# Side-chain substitutions in a minibinder for a spider PDEase domain

The target is a PDEase domain-containing protein from Araneus ventricosus.

Target sequence: MRHIVETGVDFRKKHIRNSLKALMMMACDLCSSWKRWDEHKNIIWSIYKEYFNQGDKEASFGITTPDHMLRTNAESIPKYQTSFLENVVMPVLQLLTKIFPQLKEILKTTQDNLECWKTYH

Starting binder: PNPASRRVRELYELAERLFRRGIAKGPKNLEEAVREIASEITSNPDLDDSDKLTALMLLVVVILDFEDDFDDDEVARQVRAALNEIFRFVAENN

Modelled complex:
């Protein structure tokens, strides 16, 4: 019997397939979370540079800009990442790795990056 | 979209191209085609380990989007076998 069948996932049910595709896509969109720390950090800084550029553009049009897009909040990036990894990424990866235990290394790497942000200065 | 979203899109397109090419080569079961695709992904020197993993995960999505006859027990069996092959490569390359 295949491992996926042994975990109880029934691919014949459309709502199960749709939920699994959504979960897998959500996890893949978070793939920067399980890169090694140096690469992870560089990707996160690049993402915030783009957020800050978009926030500057929105401010020039008088649009209220979210805090994470404000260049003046760059010192809060470690706090934003800690919250994001704890409250969004880890729950997604914990669920995914219960379904596919072969993916447990992405959870471990993400936890390591979370600890790096928590101790960042 | 940010740089991470752009990379995910690039890896999805890679997985989709390899899948379409693999099934176009002729009659073989889905598991065998997927094994060849996963081997090509994991042996690709232009992909780092994280990209290889992400591409394999996106290949799961590509397969689930491709088949629309999952009520057929043989189709469902072939899909399960193909996904298990992907996850064998994941385990071997992590």
């Amino acid at each position: 019997m295949r491992h996926i069948v042994e975990t109880g996932v029934d691919f014949r049910k459309k709502h199960i397939r749709n939920s699994l595709k959504a979960l897998m896509m959500m996890a893949c969109d978070l793939c920067s979370s399980w890169k090694r720390w140096d690469e992870h950090k560089n990707i996160i800084w690049s993402i915030y540079k783009e957020y800050f550029n978009q926030g500057d553009k929105e401010a020039s049009f008088g649009i209220t800009t979210p805090d994470h897009m404000l260049r003046t909040n760059a010192e809060s990036i470690p706090k934003y990442q800690t919250s994001f990894l704890e409250n969004v990424v880890m729950p997604v990866l914990q669920l995914l790795t219960k379904i596919f235990p072969q993916l447990k290394e992405i959870l471990k790497t993400t936890q390591d990056n979370l600890e790096c942000w928590k101790t960042y200065h | 979209p940010n740089p991470a979203s752009r990379r995910v899109r690039e890896l999805y397109e890679l997985a989709e191209r390899l899948f379409r090419r693999g099934i176009a080569k002729g009659p073989k079961n889905l598991e065998e085609a997927v094994r060849e695709i996963a081997s090509e992904i994991t042996s690709n020197p232009d992909l780092d380990d994280s990209d290889k993993l992400t591409a394999l995960m996106l290949l799961v999505v590509v397969i689930l989007d491709f088949e629309d006859d999952f009520d057929d027990d043989e189709v469902a069996r072939q899909v399960r076998a193909a996904l298990n092959e992907i996850f064998r490569f994941v385990a071997e390359n992590n």

All structures and outcomes here are computed rather than measured, with each effect inferred by comparing predicted interfaces.

## Mutant 1

The starting binder is the incumbent. Its Asn2, in the opening loop, grazes target Ile47, and its Ser50, in helix 3, hydrogen-bonds to target Lys35. What follows from Asn2 to Ser with Ser50 to Asp?

Predicted affinity is about the same, so the incumbent stays. Ser2 has no lasting contact. Asp50 forms a salt bridge with target Lys35 but lies near target Glu39, so attraction and repulsion may cancel.

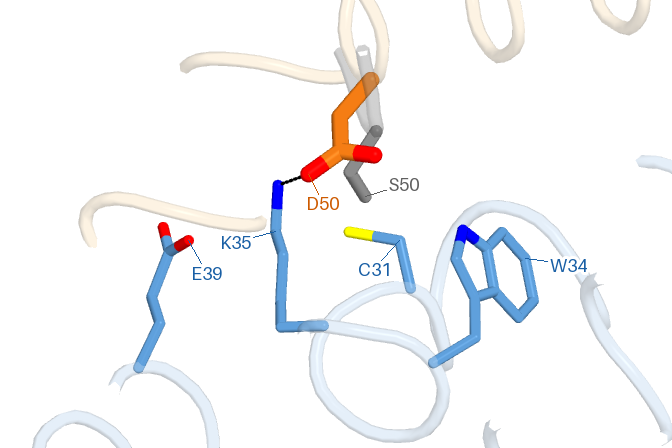
Ser50 to Asp near target Lys35 and Glu39, with the old side chain gray, the new one orange and target residues blue. The close-ups each come from a single predicted structure, whose polar contacts are dashed; the text counts only contacts that most of the models share.

## Mutant 2

Binder Asn2 only brushes target Ile47, and Ala81, in helix 4, makes no regular contact. How does Asn2 to Tyr with Ala81 to Glu fare?

The pair is predicted to be tolerated, without displacing the incumbent. Tyr2 reaches target Ser32, Ile44 and Phe84 and hydrogen-bonds to target Gln81, while binder Glu81 stays free. Contacts made by a possibly mobile chain end may be worth little.

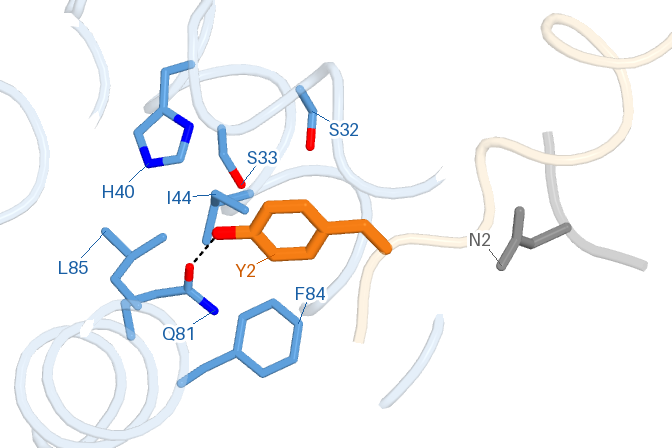
Asn2 to Tyr near target Ser32, Ile44, Gln81 and Phe84, with the old binder overlaid on the new pose.

## Mutant 3

In binder helix 4, Leu83 rests against target Phe11, while Arg88 has no stable partner. What do Leu83 to Arg and Arg88 to Lys do?

They leave predicted affinity essentially unchanged and are not kept. Arg83 touches target Phe11, Phe100 and Gln102, its hydrocarbon stem perhaps standing in for leucine. Lys88 is unengaged, and binder Asp73 loses its salt bridge to target Arg12.

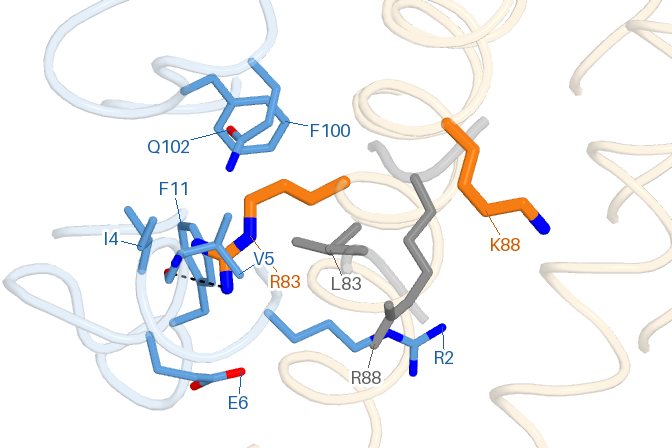
Leu83 to Arg and Arg88 to Lys, with target Phe11, Phe100 and Gln102.

## Mutant 4

Binder Asn2 skims target Ile47. Asp48, in the loop before helix 3, forms a salt bridge with target Lys35 but sits near Glu39. What is the effect of Asn2 to Phe with Asp48 to Ala?

Little change is predicted, and the incumbent holds. Phe2 meets target Met26, while Ala48 makes no lasting contact. Removing the aspartate sheds both an attraction and a repulsion, which may roughly balance.

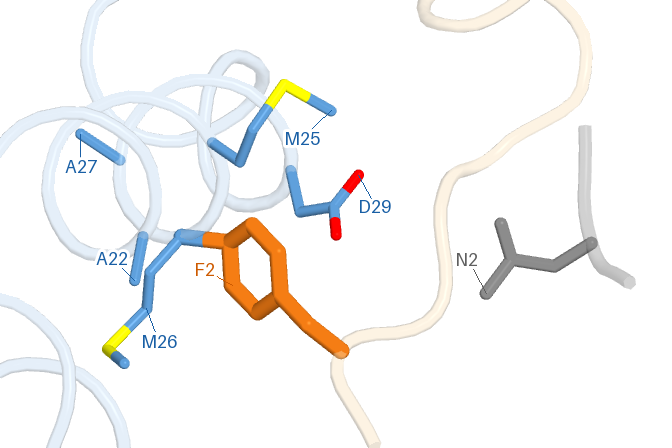
Asn2 to Phe beside target Met26, with the old binder overlaid on the new pose.

## Mutant 5

Binder Met57, in helix 3, nestles among target Met24, Cys28, Trp34 and Leu103, and the terminal Asn94 touches target Glu105. How do Met57 to Leu and Asn94 to Gln compare?

Both together are predicted to be tolerated, with no gain over the incumbent. Leu57 keeps all those neighbors, suggesting that a similarly sized hydrophobic residue suffices. Gln94 retains target Glu105 and adds a hydrogen bond to the backbone of target Gln102.

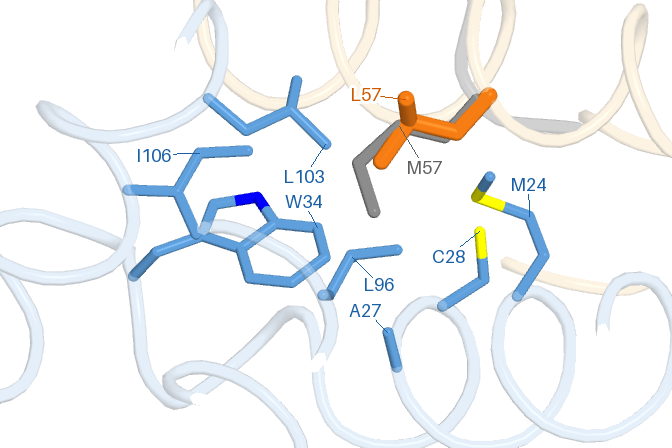
Met57 to Leu among target Met24, Cys28, Trp34 and Leu103.

## Mutant 6

Binder Asp71, in the loop before helix 4, grazes target Arg12. Phe87, within that helix, lies against target Phe100, Gln102 and Leu103. What results from Asp71 to Val with Phe87 to Val?

Predicted affinity is lower, and the mutant is dropped. Val71 touches target Arg12, but Val87 reaches only target Gln102. Losing the ring's hydrophobic contacts is a plausible cause, though the substitutions are not tested separately.

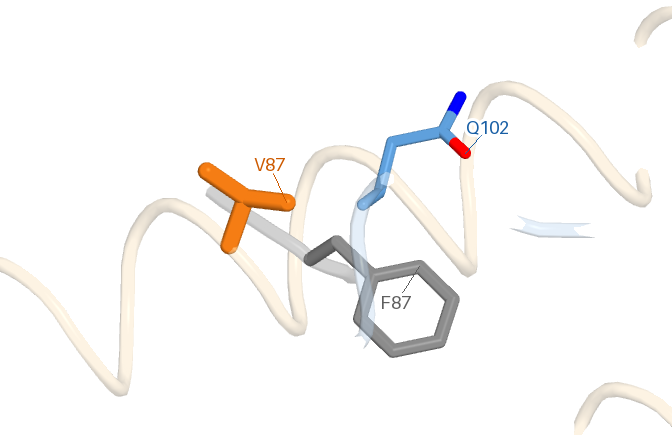
Phe87 to Val beside target Gln102, with the old binder overlaid on the new pose.

## Mutant 7

Binder Asp48 and Ser50 both engage target Lys35, by a salt bridge and a hydrogen bond respectively. What happens with Asp48 to Ser and Ser50 to Asp?

This exchange is predicted to be damaging, so the incumbent remains. Ser48 disengages, and Asp50 pairs with target Lys35 near Glu39. The binder shifts, its Val61 leaving target Met24. Asp50 is tolerated in mutant 1 and Ala48 in mutant 4, so the cause may be Ser48 itself or the combination.

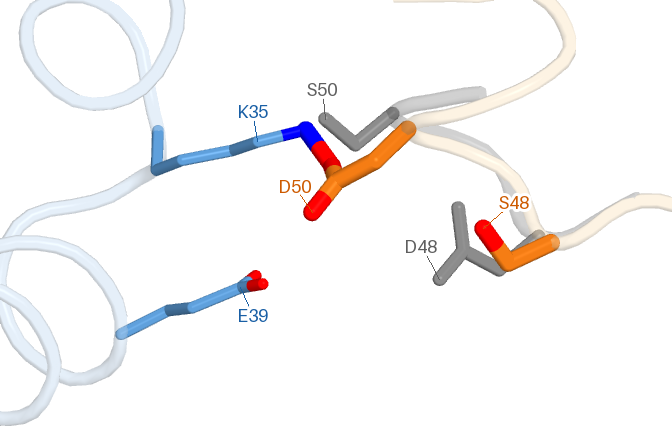
Asp48 to Ser and Ser50 to Asp near target Lys35 and Glu39, with the old binder overlaid on the new pose.

## Mutant 8

In binder helix 4, Arg80 leans on target Phe11 near the like-charged target Arg12, while Arg88 is unengaged. Do Arg80 to Ala and Arg88 to Tyr matter?

Predicted affinity hardly moves, and neither is retained. Neither new side chain holds a contact. Relief from charge repulsion may offset the lost packing at position 80.

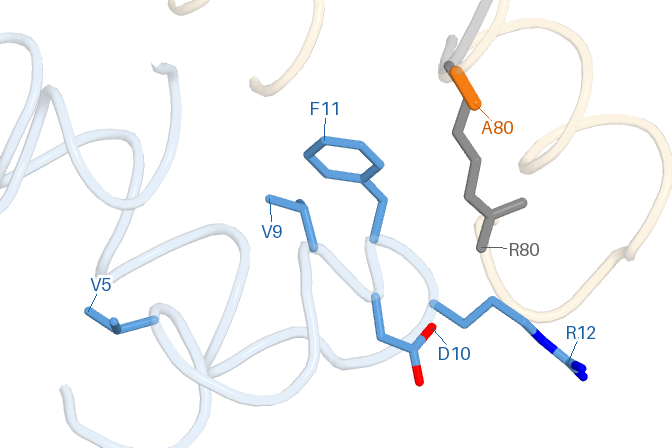
Arg80 to Ala near target Phe11 and Arg12.

## Mutant 9

Binder Pro1 brushes target Glu50, and Thr54, in helix 3, sits against target Cys28. What comes of Pro1 to Arg with Thr54 to Tyr?

The mutant has lower predicted affinity and is discarded. Arg1 finds no partner. Tyr54 touches target Cys28 and Cys31, but the binder moves, separating its Val8 from target Cys28 and its Met57 from target Leu103. The ring may be too bulky here, although Arg1 could contribute.

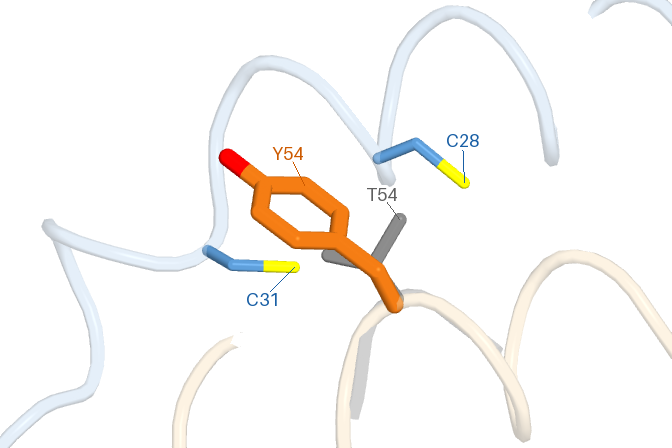
Thr54 to Tyr beside target Cys28 and Cys31, with the old binder overlaid on the new pose.

## Mutant 10

Along binder helix 4, Ala76 contacts target Arg12 and Leu83 contacts target Phe11. How does the design respond to Ala76 to Val with Leu83 to Ala?

The pair is predicted to be neutral, leaving the incumbent in place. Val76 touches target Phe11 as well as Arg12, while Ala83 meets target Phe100 instead. One side chain may supply the cover for Phe11 that the other gives up.

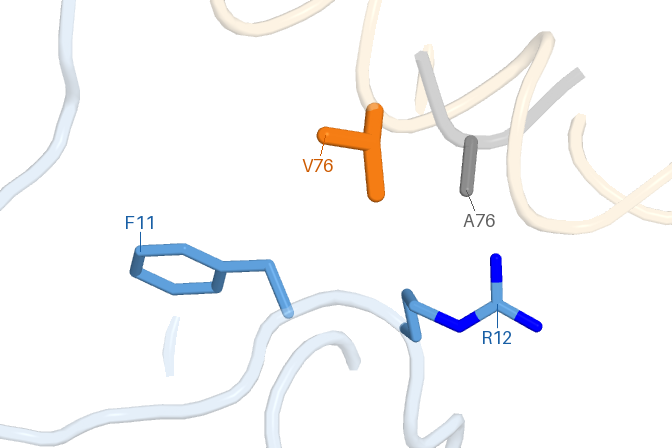
Ala76 to Val beside target Phe11 and Arg12.

## Mutant 11

Binder Val8, in helix 1, abuts target Cys28, and Asn94 touches target Glu105. What should be expected from Val8 to Tyr with Asn94 to His?

Predicted affinity falls, so the incumbent stands. Tyr8 contacts target Cys28 and Asp29, and His94 stays by target Glu105, but binder Leu58 loses target Met25. Crowding near Cys28 is a possible reason, as in mutant 9, though an effect of His94 cannot be excluded.

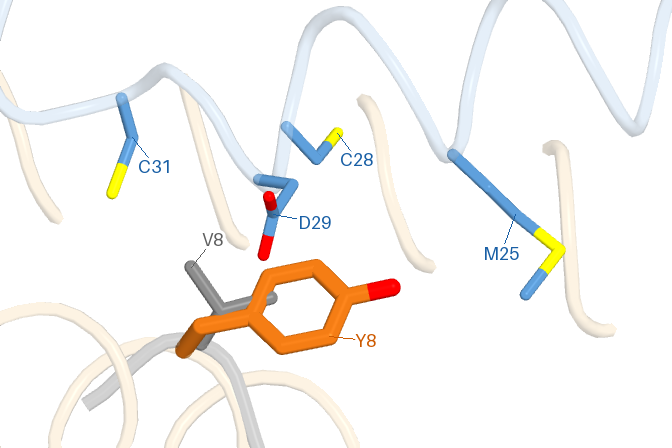
Val8 to Tyr near target Met25, Cys28 and Asp29.

## Mutant 12

Binder Asn2 lightly touches target Ile47, and Pro3, at the start of helix 1, rests on target Ile47 and Glu50. What do Asn2 to Gln and Pro3 to Ala bring?

They are predicted to be tolerated but are not adopted. Neither new residue keeps a regular contact, suggesting that this end of the binder contributes little.

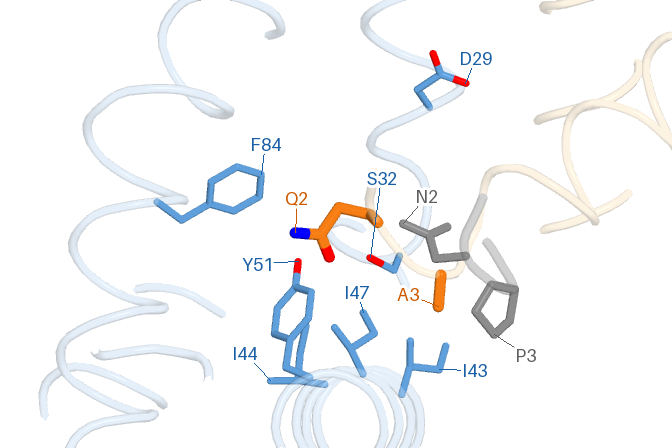
Asn2 to Gln and Pro3 to Ala, with target Ile47 and Tyr51 and the old binder overlaid on the new pose.

## Mutant 13

Binder Glu31, in helix 2, has no steady partner, while Asp48 lies between the opposite charges of target Lys35 and Glu39. What about Glu31 to Ala with Asp48 to Asn?

Predicted affinity stays level, and the incumbent is unchanged. Ala31 is unengaged, and Asn48 merely grazes target Glu39. As in mutant 4, the salt bridge from position 48 appears dispensable.

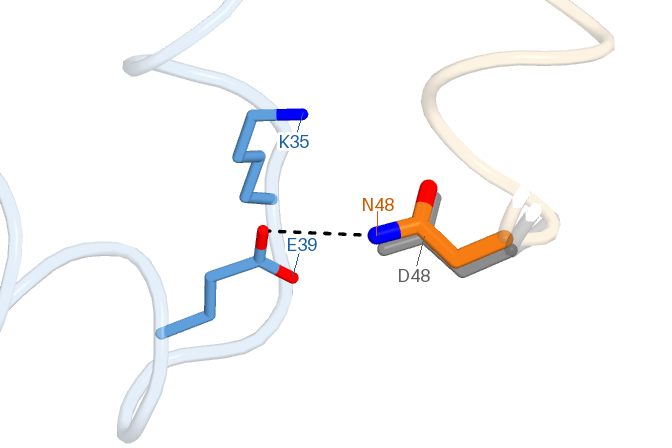
Asp48 to Asn near target Lys35 and Glu39.

## Mutant 14

Binder Asp65, in helix 3, forms a salt bridge with target Lys21, and Asp71 skims target Arg12. Where do Asp65 to Leu and Asp71 to Glu lead?

No real difference is predicted, so the incumbent stays. Leu65 lies along target Lys21, perhaps replacing charge pairing with contact to the lysine's hydrocarbon stem. Glu71 still only brushes target Arg12.

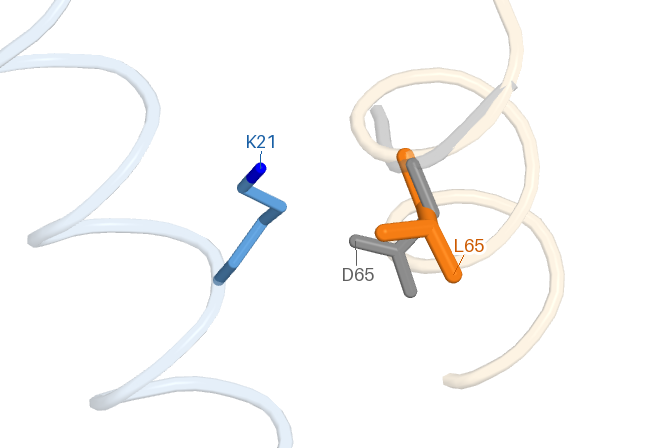
Asp65 to Leu beside target Lys21.

## Mutant 15

Binder Glu31 holds no target contact, and Asp71 has only a slight one with target Arg12. What is the result of Glu31 to Asp with Asp71 to Glu?

The substitutions are predicted to be tolerated and are not carried forward. Neither new side chain engages the target. Both preserve charge at peripheral positions, which probably explains the indifference.

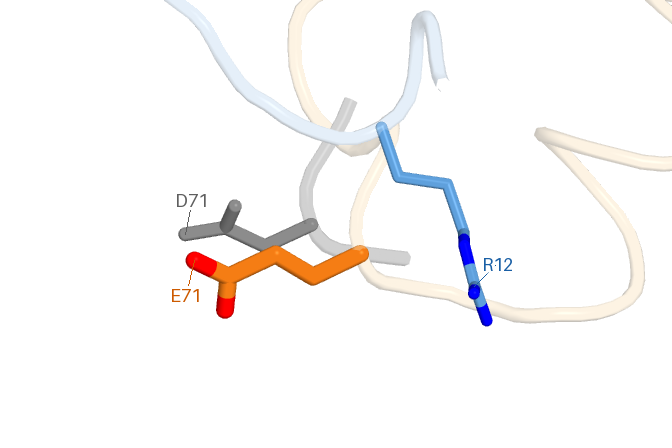
Asp71 to Glu near target Arg12.

## Mutant 16

Binder Pro3 contacts target Ile47 and Glu50, while Thr54 adjoins target Cys28. How does Pro3 to Ala with Thr54 to Val turn out?

Predicted affinity is higher, and this mutant becomes the incumbent. Ala3 loses its contacts, while Val54 touches target Cys28 and Cys31. Since Ala3 brings no gain in mutant 12, Val54 is the likelier source. Valine replaces threonine's hydroxyl with a methyl, which should suit this nonpolar patch without tyrosine's bulk.

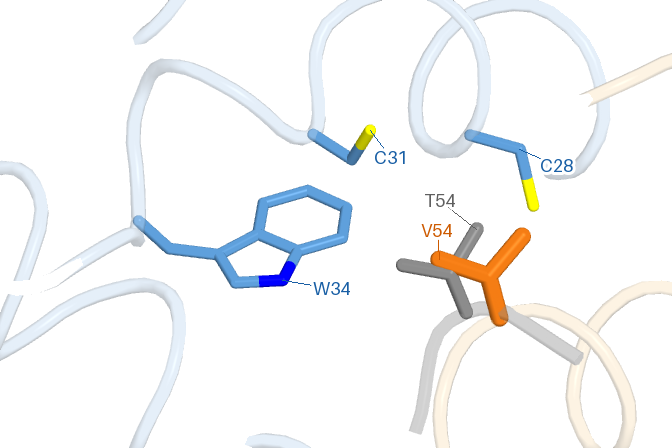
Thr54 to Val beside target Cys28, Cys31 and Trp34.

## Mutant 17

In the incumbent, now carrying Ala3 and Val54, loop residue Phe70 contacts target Phe11, Arg12 and Arg17, and Asn94 grazes target Glu105. What do Phe70 to Leu and Asn94 to Gln do?

Predicted affinity is much the same, and neither is kept. Leu70 retains target Phe11 and Arg17, while Gln94 settles against target Glu105. An aromatic ring seems unnecessary at position 70.

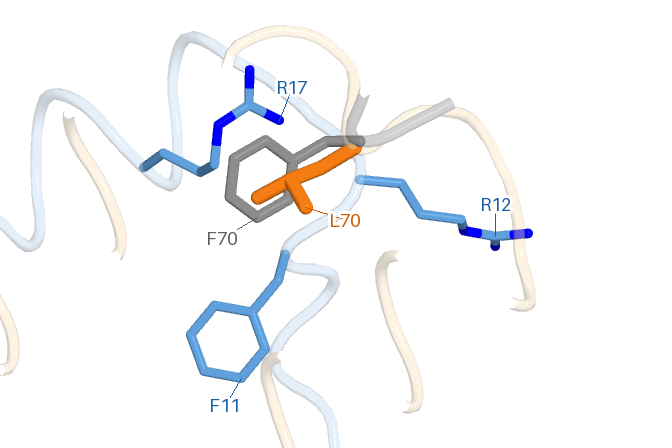
Phe70 to Leu near target Phe11, Arg12 and Arg17.

## Mutant 18

Neither binder Ile37, in helix 2, nor Ala91, in helix 4, has a lasting target contact. What follows from Ile37 to Thr with Ala91 to Asp?

The pair is predicted to be advantageous and joins the incumbent. Neither new residue engages the target. Elsewhere, binder Arg6 and Asp51 gain salt bridges to target Glu50 and Lys35 respectively, while several hydrophobic contacts lapse. The contacts do not explain the gain, and neither substitution can be credited alone.

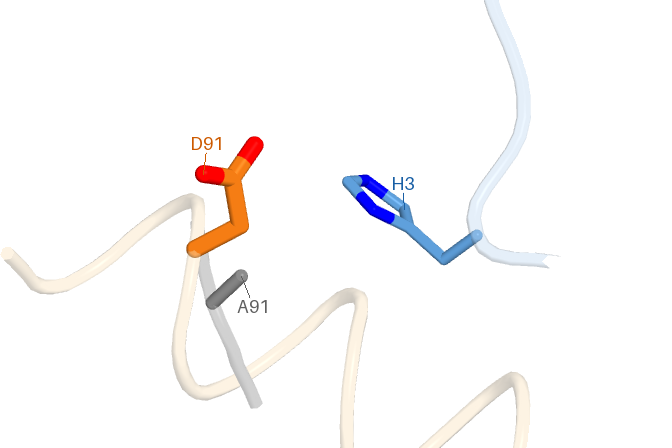
Ala91 to Asp, with target His3.

## The final design

The best design is mutant 18, which carries Pro3 to Ala, Ile37 to Thr, Thr54 to Val and Ala91 to Asp. Its predicted affinity is far higher than the starting binder's, and its interface is modelled with confidence.

Final binder: PNAASRRVRELYELAERLFRRGIAKGPKNLEEAVRETASEITSNPDLDDSDKLVALMLLVVVILDFEDDFDDDEVARQVRAALNEIFRFVDENN

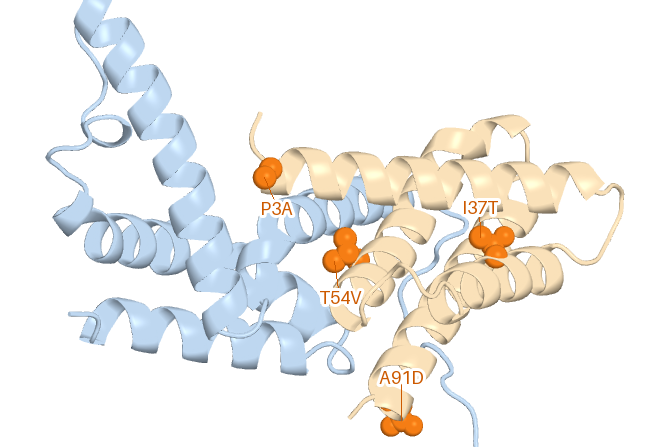
The final complex, with the target pale blue, the binder pale orange and side chains that differ from the start as orange spheres.

## What the target wants

The predictions favor a hydrophobic face on binder helix 3, with Val54, Met57, Leu58, Val60, Val61 and Leu64 covering target Leu20, Met24, Met25, Cys28, Cys31 and Trp34. Position 54 appears to want a compact nonpolar side chain, while 57 accepts methionine or leucine. On helix 4, they favor keeping Phe87 against target Phe100 and Gln102, with nonpolar contact around target Phe11.

Around this core, binder Asp51, Asp65, Glu67 and Asp72 pair with target lysines and arginines, and binder Arg6 pairs with target Glu50. Charge at binder positions 48 and 65 appears optional, and position 2 accepts varied side chains without benefit.

The predictions disfavor tyrosine at binder positions 8 and 54 beside target Cys28, shrinking Phe87 to valine, and combining Ser48 with Asp50. Each warning comes from a double substitution, so the blame on any one residue remains tentative.